# Fitting a nanobody to a Marinomonas Ap4A hydrolase

An aspartate juts from a helix of the diadenosine tetraphosphate (Ap4A) HIT family hydrolase of Marinomonas, and our starting nanobody cups it in hydrogen bonds from CDR2. Beside it, the target offers leucines and a phenylalanine bordered by charged side chains.

Target sequence: MFELDAVLQKDSVLIGDLKLCQVRLINNRNAPWVILVPKRAYVEEIHQLDHSDRIQLMAESCLMAETMQDLFSPDKLNVAAIGNKVRQLHLHHVARFEADECWPEPVWGKISSKHYSDQELADILQKFKRLLGDELIEPCNG

Starting nanobody: QVQLQESGGGLVQAGGSLRLSCAASGSLFRPPASGWYRQAPGKQREFVAISTRKNIAYAGSVKGRFTISRDNAKNTVYLQMNSLEPEDTAVYYCNVIAGPNVYWGQGTQVTVSA

Predicted complex (target, then binder):
């Protein structure tokens, strides 16, 4: 029923599952960048979620923002849904620093792409998993 | 720009204690996230502990035996290791996040003999 878009799967790495969303790290070491993907089929926009899911999405977005603030202490967080290339709903959370390569511009089309090494990925994924703690649930066979 | 120096490793008998220190160079303010990882021979580097402004978390294998703490005035993070077991033998690495950058120390050897 729910299936993660192939582009999102290619460009990101799974951190874990929350009640509503998959949490994924965008594989670009130049900016700490996480997406939340609601596990609902055929959803492209926030307003297409039912009311309880909209509330849950906001709660999970705030949890992610708090986690990223705690881990990275950014100057700002940018939170956006931008689905012009990938239509499946995914909510971006980007930690921004005044010293980053494209401040004050949004990162889309402006930030260079550089992958994490395998070890860097393993390390940062563990940080997210440990800080999210019991909020992460184990995937169920479905 | 940030350099980390671990100390306090060594050889200890099982059941013993060690305290690792990680001093950050420079006068930068308190790092928002500091932690410890370890790597035993032939194994992947594994998470041990993290301390942030709001949170402390431990790997399950060390919870209750290890305590992470910080002295912000000295830019130093500590790992107090009690009830050490031979399975804790590893190189222990300090890790600090400052902005988008992640900094690592060179590691300190901890060897726990039976």

Every complex here is modeled, and every binding outcome is a prediction, not a measurement. Numbering runs sequentially along each chain, without an antibody scheme. Each variant edits the binder in the best design so far and is compared with that design.

## 1. R53S + Y58W

In CDR2, Arg53 and Tyr58 hydrogen-bond through their backbones to target Asp70 and Arg130, respectively. The pair of edits is predicted to weaken binding. Trp58 keeps its bond, but Ser53 only grazes Asp70, which may contribute to the loss.

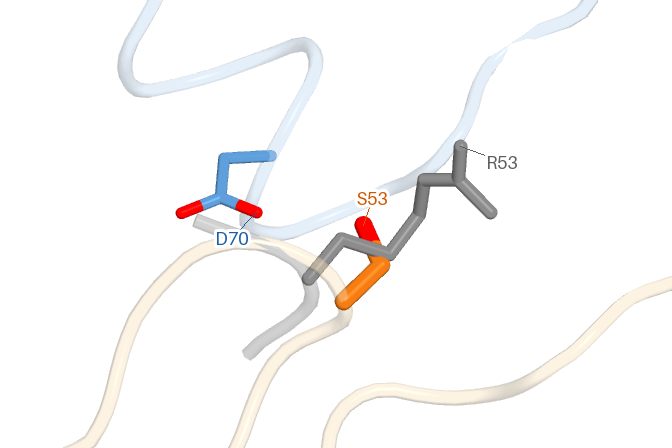
R53S beside target Asp70, with the old side chain gray, the new one orange and the target blue. Dashes in these pictures mark polar contacts in a single prediction; a bond that most other predictions lack is treated as absent in the text.

## 2. T52L

Thr52 of CDR2 hydrogen-bonds to target Asp70 and rests against both it and Leu131. Leucine is predicted to be strongly deleterious. No reliable binding arrangement emerges, perhaps because leucine is bulkier and lacks threonine's hydroxyl.

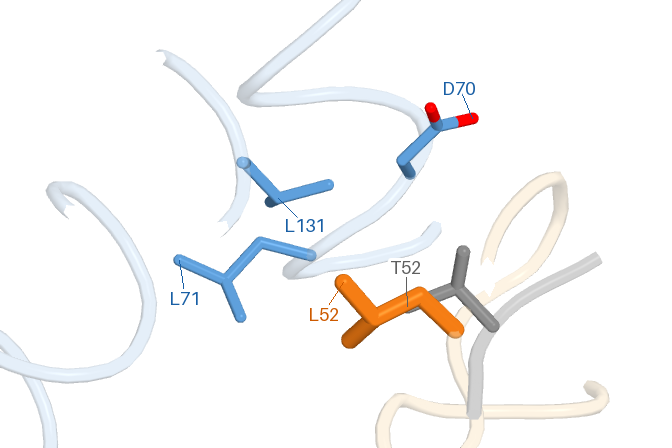
T52L with target Asp70, Leu71 and Leu131.

## 3. I50V + G99S

Ile50 of CDR2 leans on target Lys127, while Gly99 of CDR3 brushes target Phe72 and Phe97. Predicted binding weakens sharply. Val50 still reaches Lys127 and Ser99 meets Phe97, but binder Tyr37 loses its bond to Lys127. Either edit could be shifting the fit.

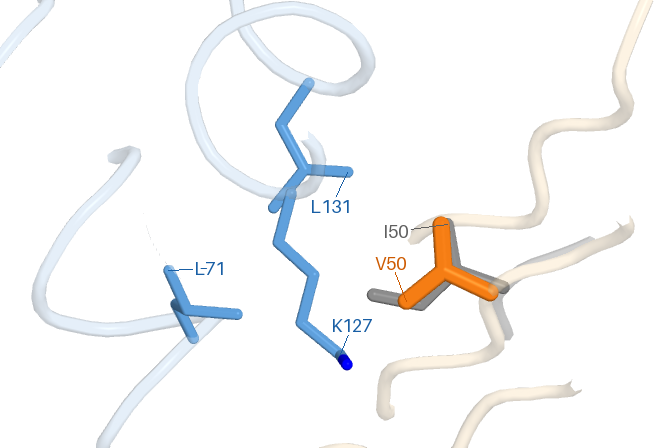
I50V with target Leu71, Lys127 and Leu131.

## 4. K54H + N55M

Lys54 and Asn55 of CDR2 both hydrogen-bond to target Asp70, the lysine through its backbone, and Asn55 also touches target Leu131. This variant is predicted to be highly deleterious. His54 adds a bond to Asp70, whereas Met55 keeps only the Leu131 contact. Losing the asparagine's amide is a plausible cause.

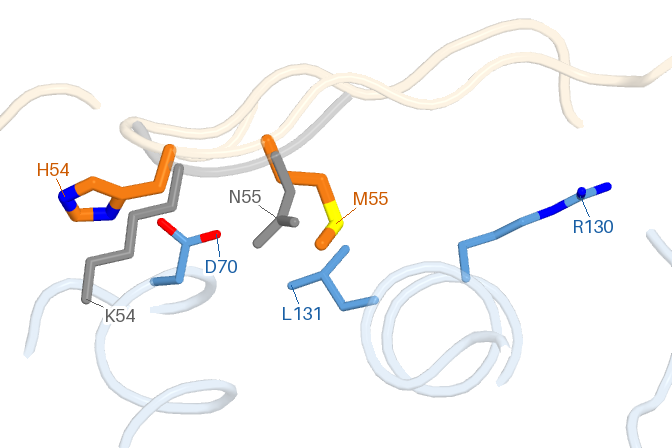
K54H + N55M with target Asp70, Arg130 and Leu131.

## 5. I50L

Binder Ile50, which lies against target Lys127, becomes its isomer leucine. The edit is predicted to be neutral and is not kept. Leu50 additionally reaches target Leu131, while binder Arg45 loses its salt bridge to target Asp123, so gains and losses may cancel.

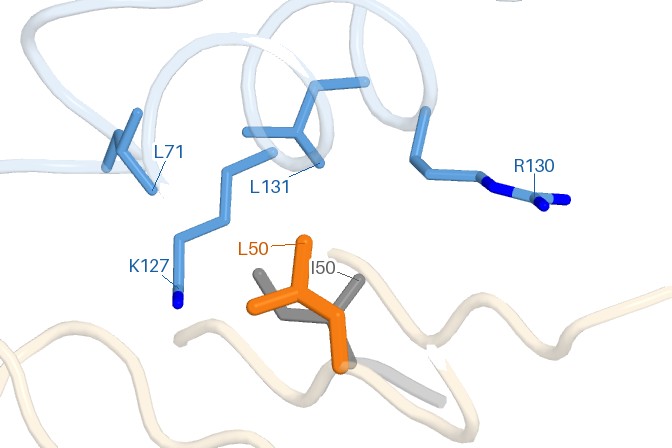
I50L with target Leu71, Lys127, Arg130 and Leu131.

## 6. I97Q + G99V

Ile97 of CDR3 nestles among target Leu71, Phe72 and Lys127, and Gly99 skims target Phe72 and Phe97. The edits are predicted to weaken binding greatly. Gln97 hydrogen-bonds to Lys127 but leaves Leu71, and Val99 presses on both rings and target Pro32. A polar group in a greasy patch, or crowding at 99, could be responsible.

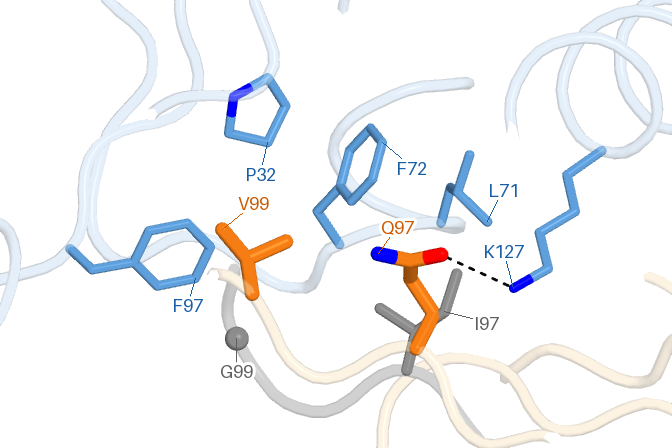
I97Q + G99V with target Pro32, Leu71, Phe72, Phe97 and Lys127.

## 7. R53A + I97L

Binder Arg53 offers its backbone to target Asp70, and Ile97 touches target Leu71, Phe72 and Lys127. The predicted effect is deleterious. Both replacements keep those contacts, and Leu97 adds target Ile124, so their own contacts do not explain the result.

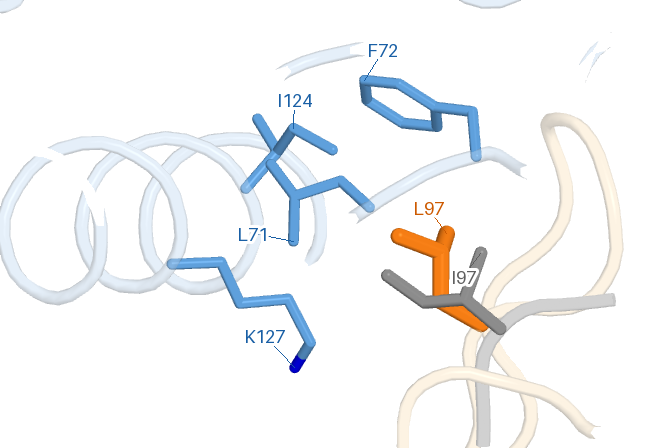
I97L with target Leu71, Phe72, Ile124 and Lys127.

## 8. P32N + I50Y

The binder's Pro32, in CDR1, rests on target Ser73, and its Ile50 on target Lys127. Binding is predicted to weaken substantially. Asn32 hydrogen-bonds to Ser73 and the backbone of target Asp70, while Tyr50 spreads onto target Arg130 and Leu131. Binder Tyr37 and Arg45 lose bonds, suggesting that the new contacts displace the framework.

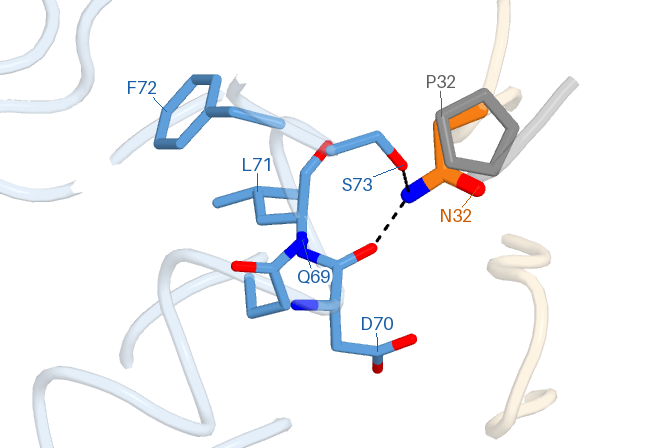
P32N with target Gln69, Asp70, Leu71, Phe72 and Ser73.

## 9. P32Y + A57G

Binder Pro32 contacts target Ser73, and Ala57 of CDR2 sits against target Arg130. Together the edits are predicted to be deleterious. Neither new residue holds a lasting contact: glycine lacks alanine's methyl group, and tyrosine may not fit the proline's place.

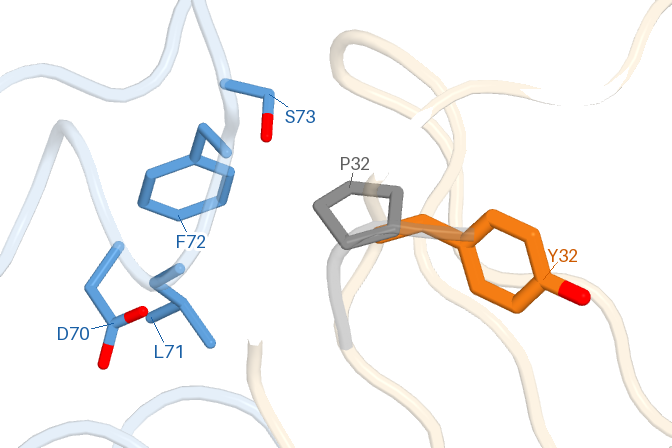
P32Y with target Asp70, Leu71, Phe72 and Ser73.

## 10. P100Y + N101L

In CDR3, Pro100 lies on target Phe97, and Asn101 has no stable partner. The prediction is neutral, and neither edit is kept. Tyr100 extends to target Asn30, Pro32 and Asp100, while Leu101 grazes target Arg29. Contacts lost by binder Arg45 and Ala57 may offset the wider footprint.

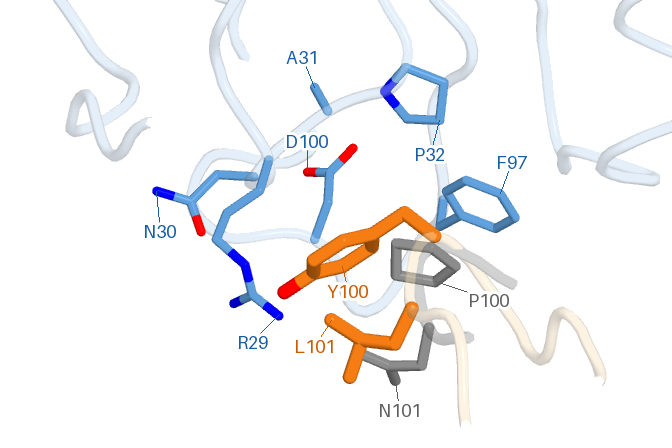
P100Y + N101L with target Arg29, Asn30, Pro32, Phe97 and Asp100.

## 11. A57T

Binder Ala57 tucks against target Arg130. Threonine is predicted to weaken binding. It scarcely reaches the arginine, and neighboring binder Tyr58 loses its backbone bond there. The branched side chain probably holds this stretch away from the target.

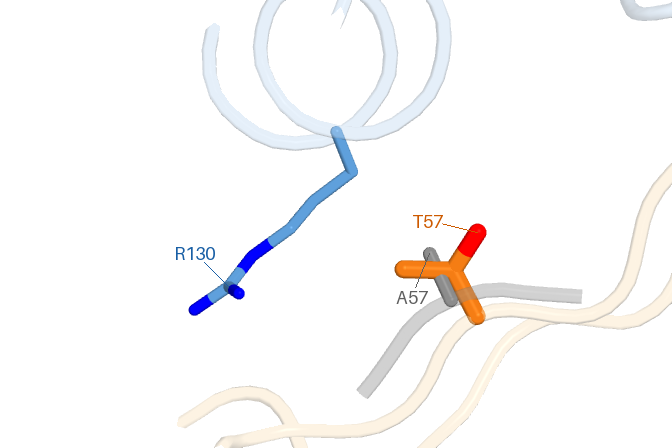
A57T beside target Arg130.

## 12. R53S + I97W

Binder Arg53 makes a backbone bond to target Asp70, and Ile97 lies among target Leu71, Phe72 and Lys127. A strongly deleterious effect is predicted. Ser53 hydrogen-bonds to Asp70, and Trp97 trades Leu71 for target Ile124. The indole may be too large, though its effect is not isolated.

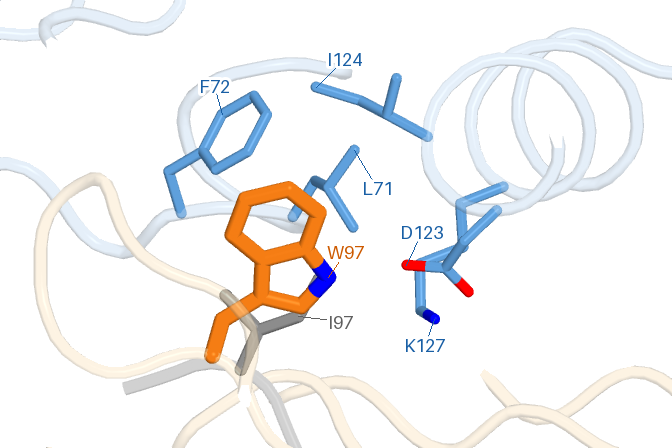
I97W with target Leu71, Phe72, Asp123, Ile124 and Lys127.

## 13. N95W

Asn95 of CDR3 hydrogen-bonds to target Lys127. Tryptophan is predicted to leave binding about unchanged and is not adopted. It lies against the lysine instead, so nonpolar contact may compensate for the missing bond.

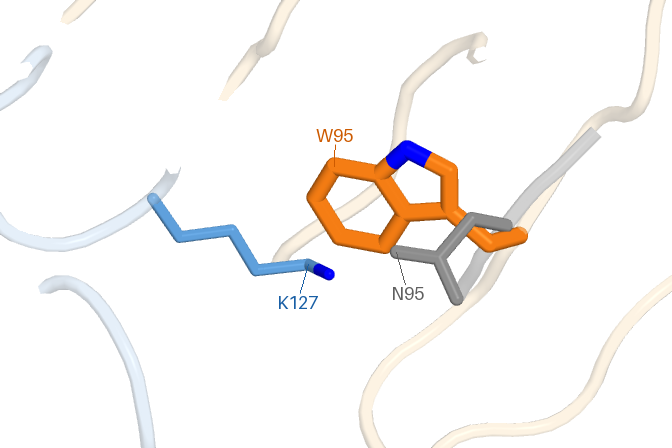
N95W beside target Lys127.

## 14. P32V + P100S

The binder's Pro32 and Pro100 touch target Ser73 and Phe97, respectively. Replacing both is predicted to be deleterious. Val32 makes only glancing contacts, and Ser100 shifts to the target's Pro32. The loops may miss proline's rigidity.

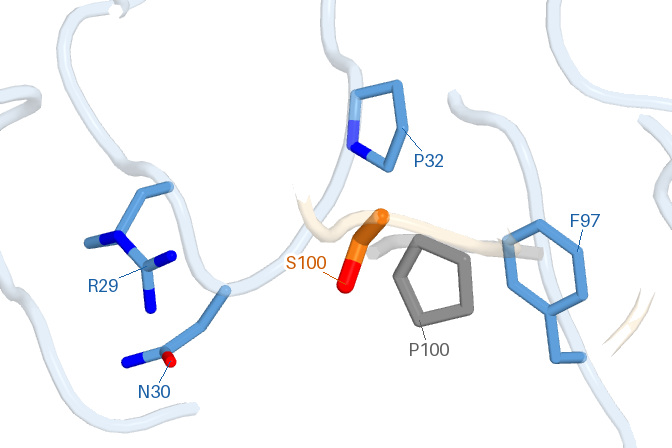
P100S with target Arg29, Asn30, Pro32 and Phe97.

## 15. T52D + P100D

Binder Thr52 bonds to target Asp70 and touches Leu131, while binder Pro100 meets target Phe97. The aspartates are predicted to weaken binding severely. The nanobody cannot be placed with confidence. Repulsion is a reasonable guess, since the new charges would lie near target Asp70 and Asp100.

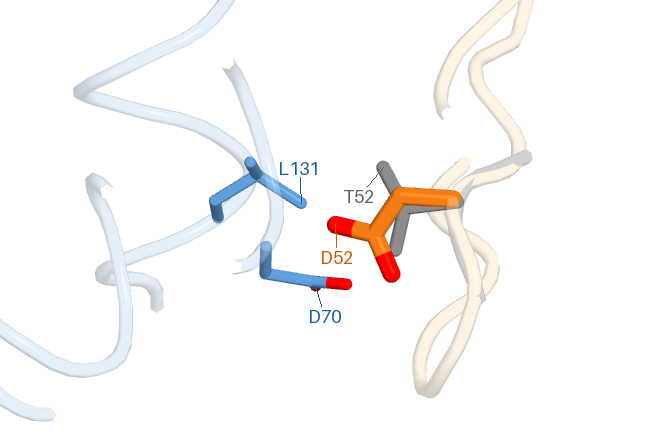
T52D, laid onto the earlier design's pose, with target Asp70 and Leu131.

## 16. A59L

Ala59 of CDR2 is only just in contact with target Arg130. Leucine is predicted to be beneficial, and this variant replaces the starting nanobody as the best design so far. Leu59 is similarly marginal, but binder Phe47 gains a backbone bond to target Gln126, and binder Tyr37 settles against target Lys127. The benefit seems indirect.

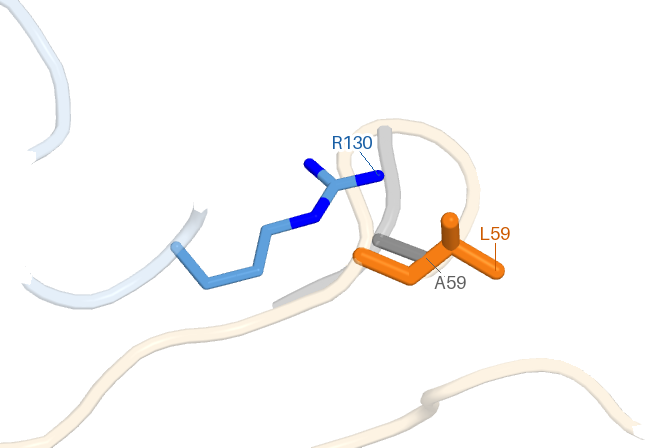
A59L beside target Arg130.

## 17. I50L + A98D

Binder Ile50 touches target Lys127, while Ala98 of CDR3 has no consistent contact. The pair is predicted to strengthen binding and is carried forward with A59L. Leu50 adds target Leu131. Asp98 finds no steady target partner, yet Arg30 of CDR1 now engages target Ser73 and forms a salt bridge with target Asp75. Since I50L alone is neutral in variant 5, Asp98 may help by repositioning the loops, although the background also differs.

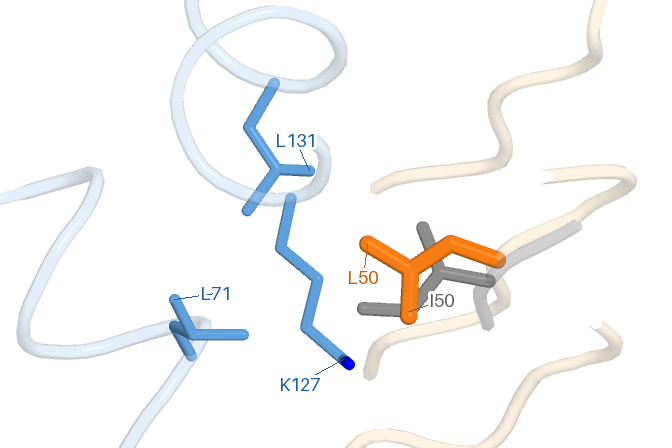
I50L with target Leu71, Lys127 and Leu131.

## 18. P100Y + V102F

In CDR3, Pro100 rests on target Phe97, and Val102 makes no lasting contact. These edits are predicted to be beneficial, and both are kept. Tyr100 covers target Pro32, Phe97 and Asp100, while Phe102 reaches target Tyr116, Glu120, Asp123 and Ile124. Given the neutral variant 10, the surface newly covered by Phe102 is a likely contributor, though no variant tests it alone.

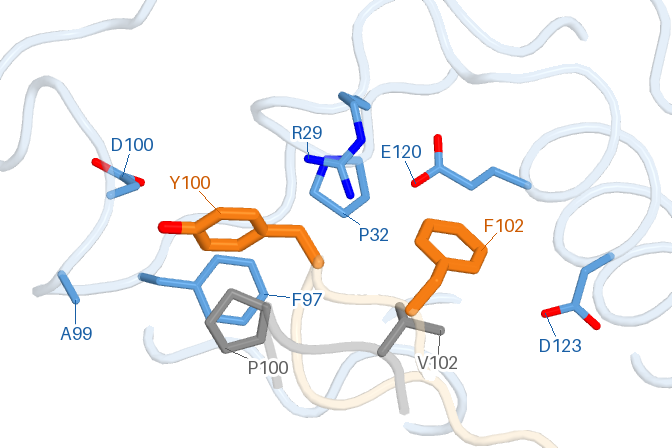
P100Y + V102F with target Pro32, Phe97, Asp100, Glu120 and Asp123.

## The final design

The best design overall is variant 18, carrying I50L + A59L + A98D + P100Y + V102F. It is predicted to bind far better than the start, with a confidently modeled interface.

Final sequence: QVQLQESGGGLVQAGGSLRLSCAASGSLFRPPASGWYRQAPGKQREFVALSTRKNIAYLGSVKGRFTISRDNAKNTVYLQMNSLEPEDTAVYYCNVIDGYNFYWGQGTQVTVSA

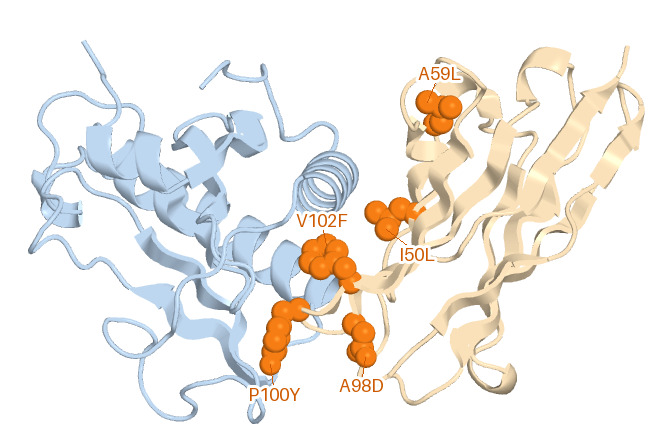
The final complex, with the target pale blue, the binder pale orange and the changed side chains as orange spheres.

## What this target wants

Around target Asp70, the predictions favor small, uncharged hydrogen-bond donors: binder Thr52 and probably Asn55, supported by the backbone between them. Beside target Arg130, they favor alanine at binder position 57.

Near target Phe72, Lys127 and Leu131, midsized hydrophobic side chains fare best, with isoleucine at binder position 97 and leucine or isoleucine at 50. Binder Tyr37, Phe47, Asn95 and Trp104 line the helix bearing target Asp123 and Lys127, and position 95 also tolerates tryptophan.

Predicted gains come with aromatic rings at binder positions 100 and 102 together, leucine at 59, and Asp98 paired with Leu50. The predictions argue against leucine or negative charge at 52, threonine at 57 and, on the evidence of paired edits only, replacing binder Pro32, Arg53, Ile97 or Gly99. Extra contacts alone do not ensure stronger predicted binding.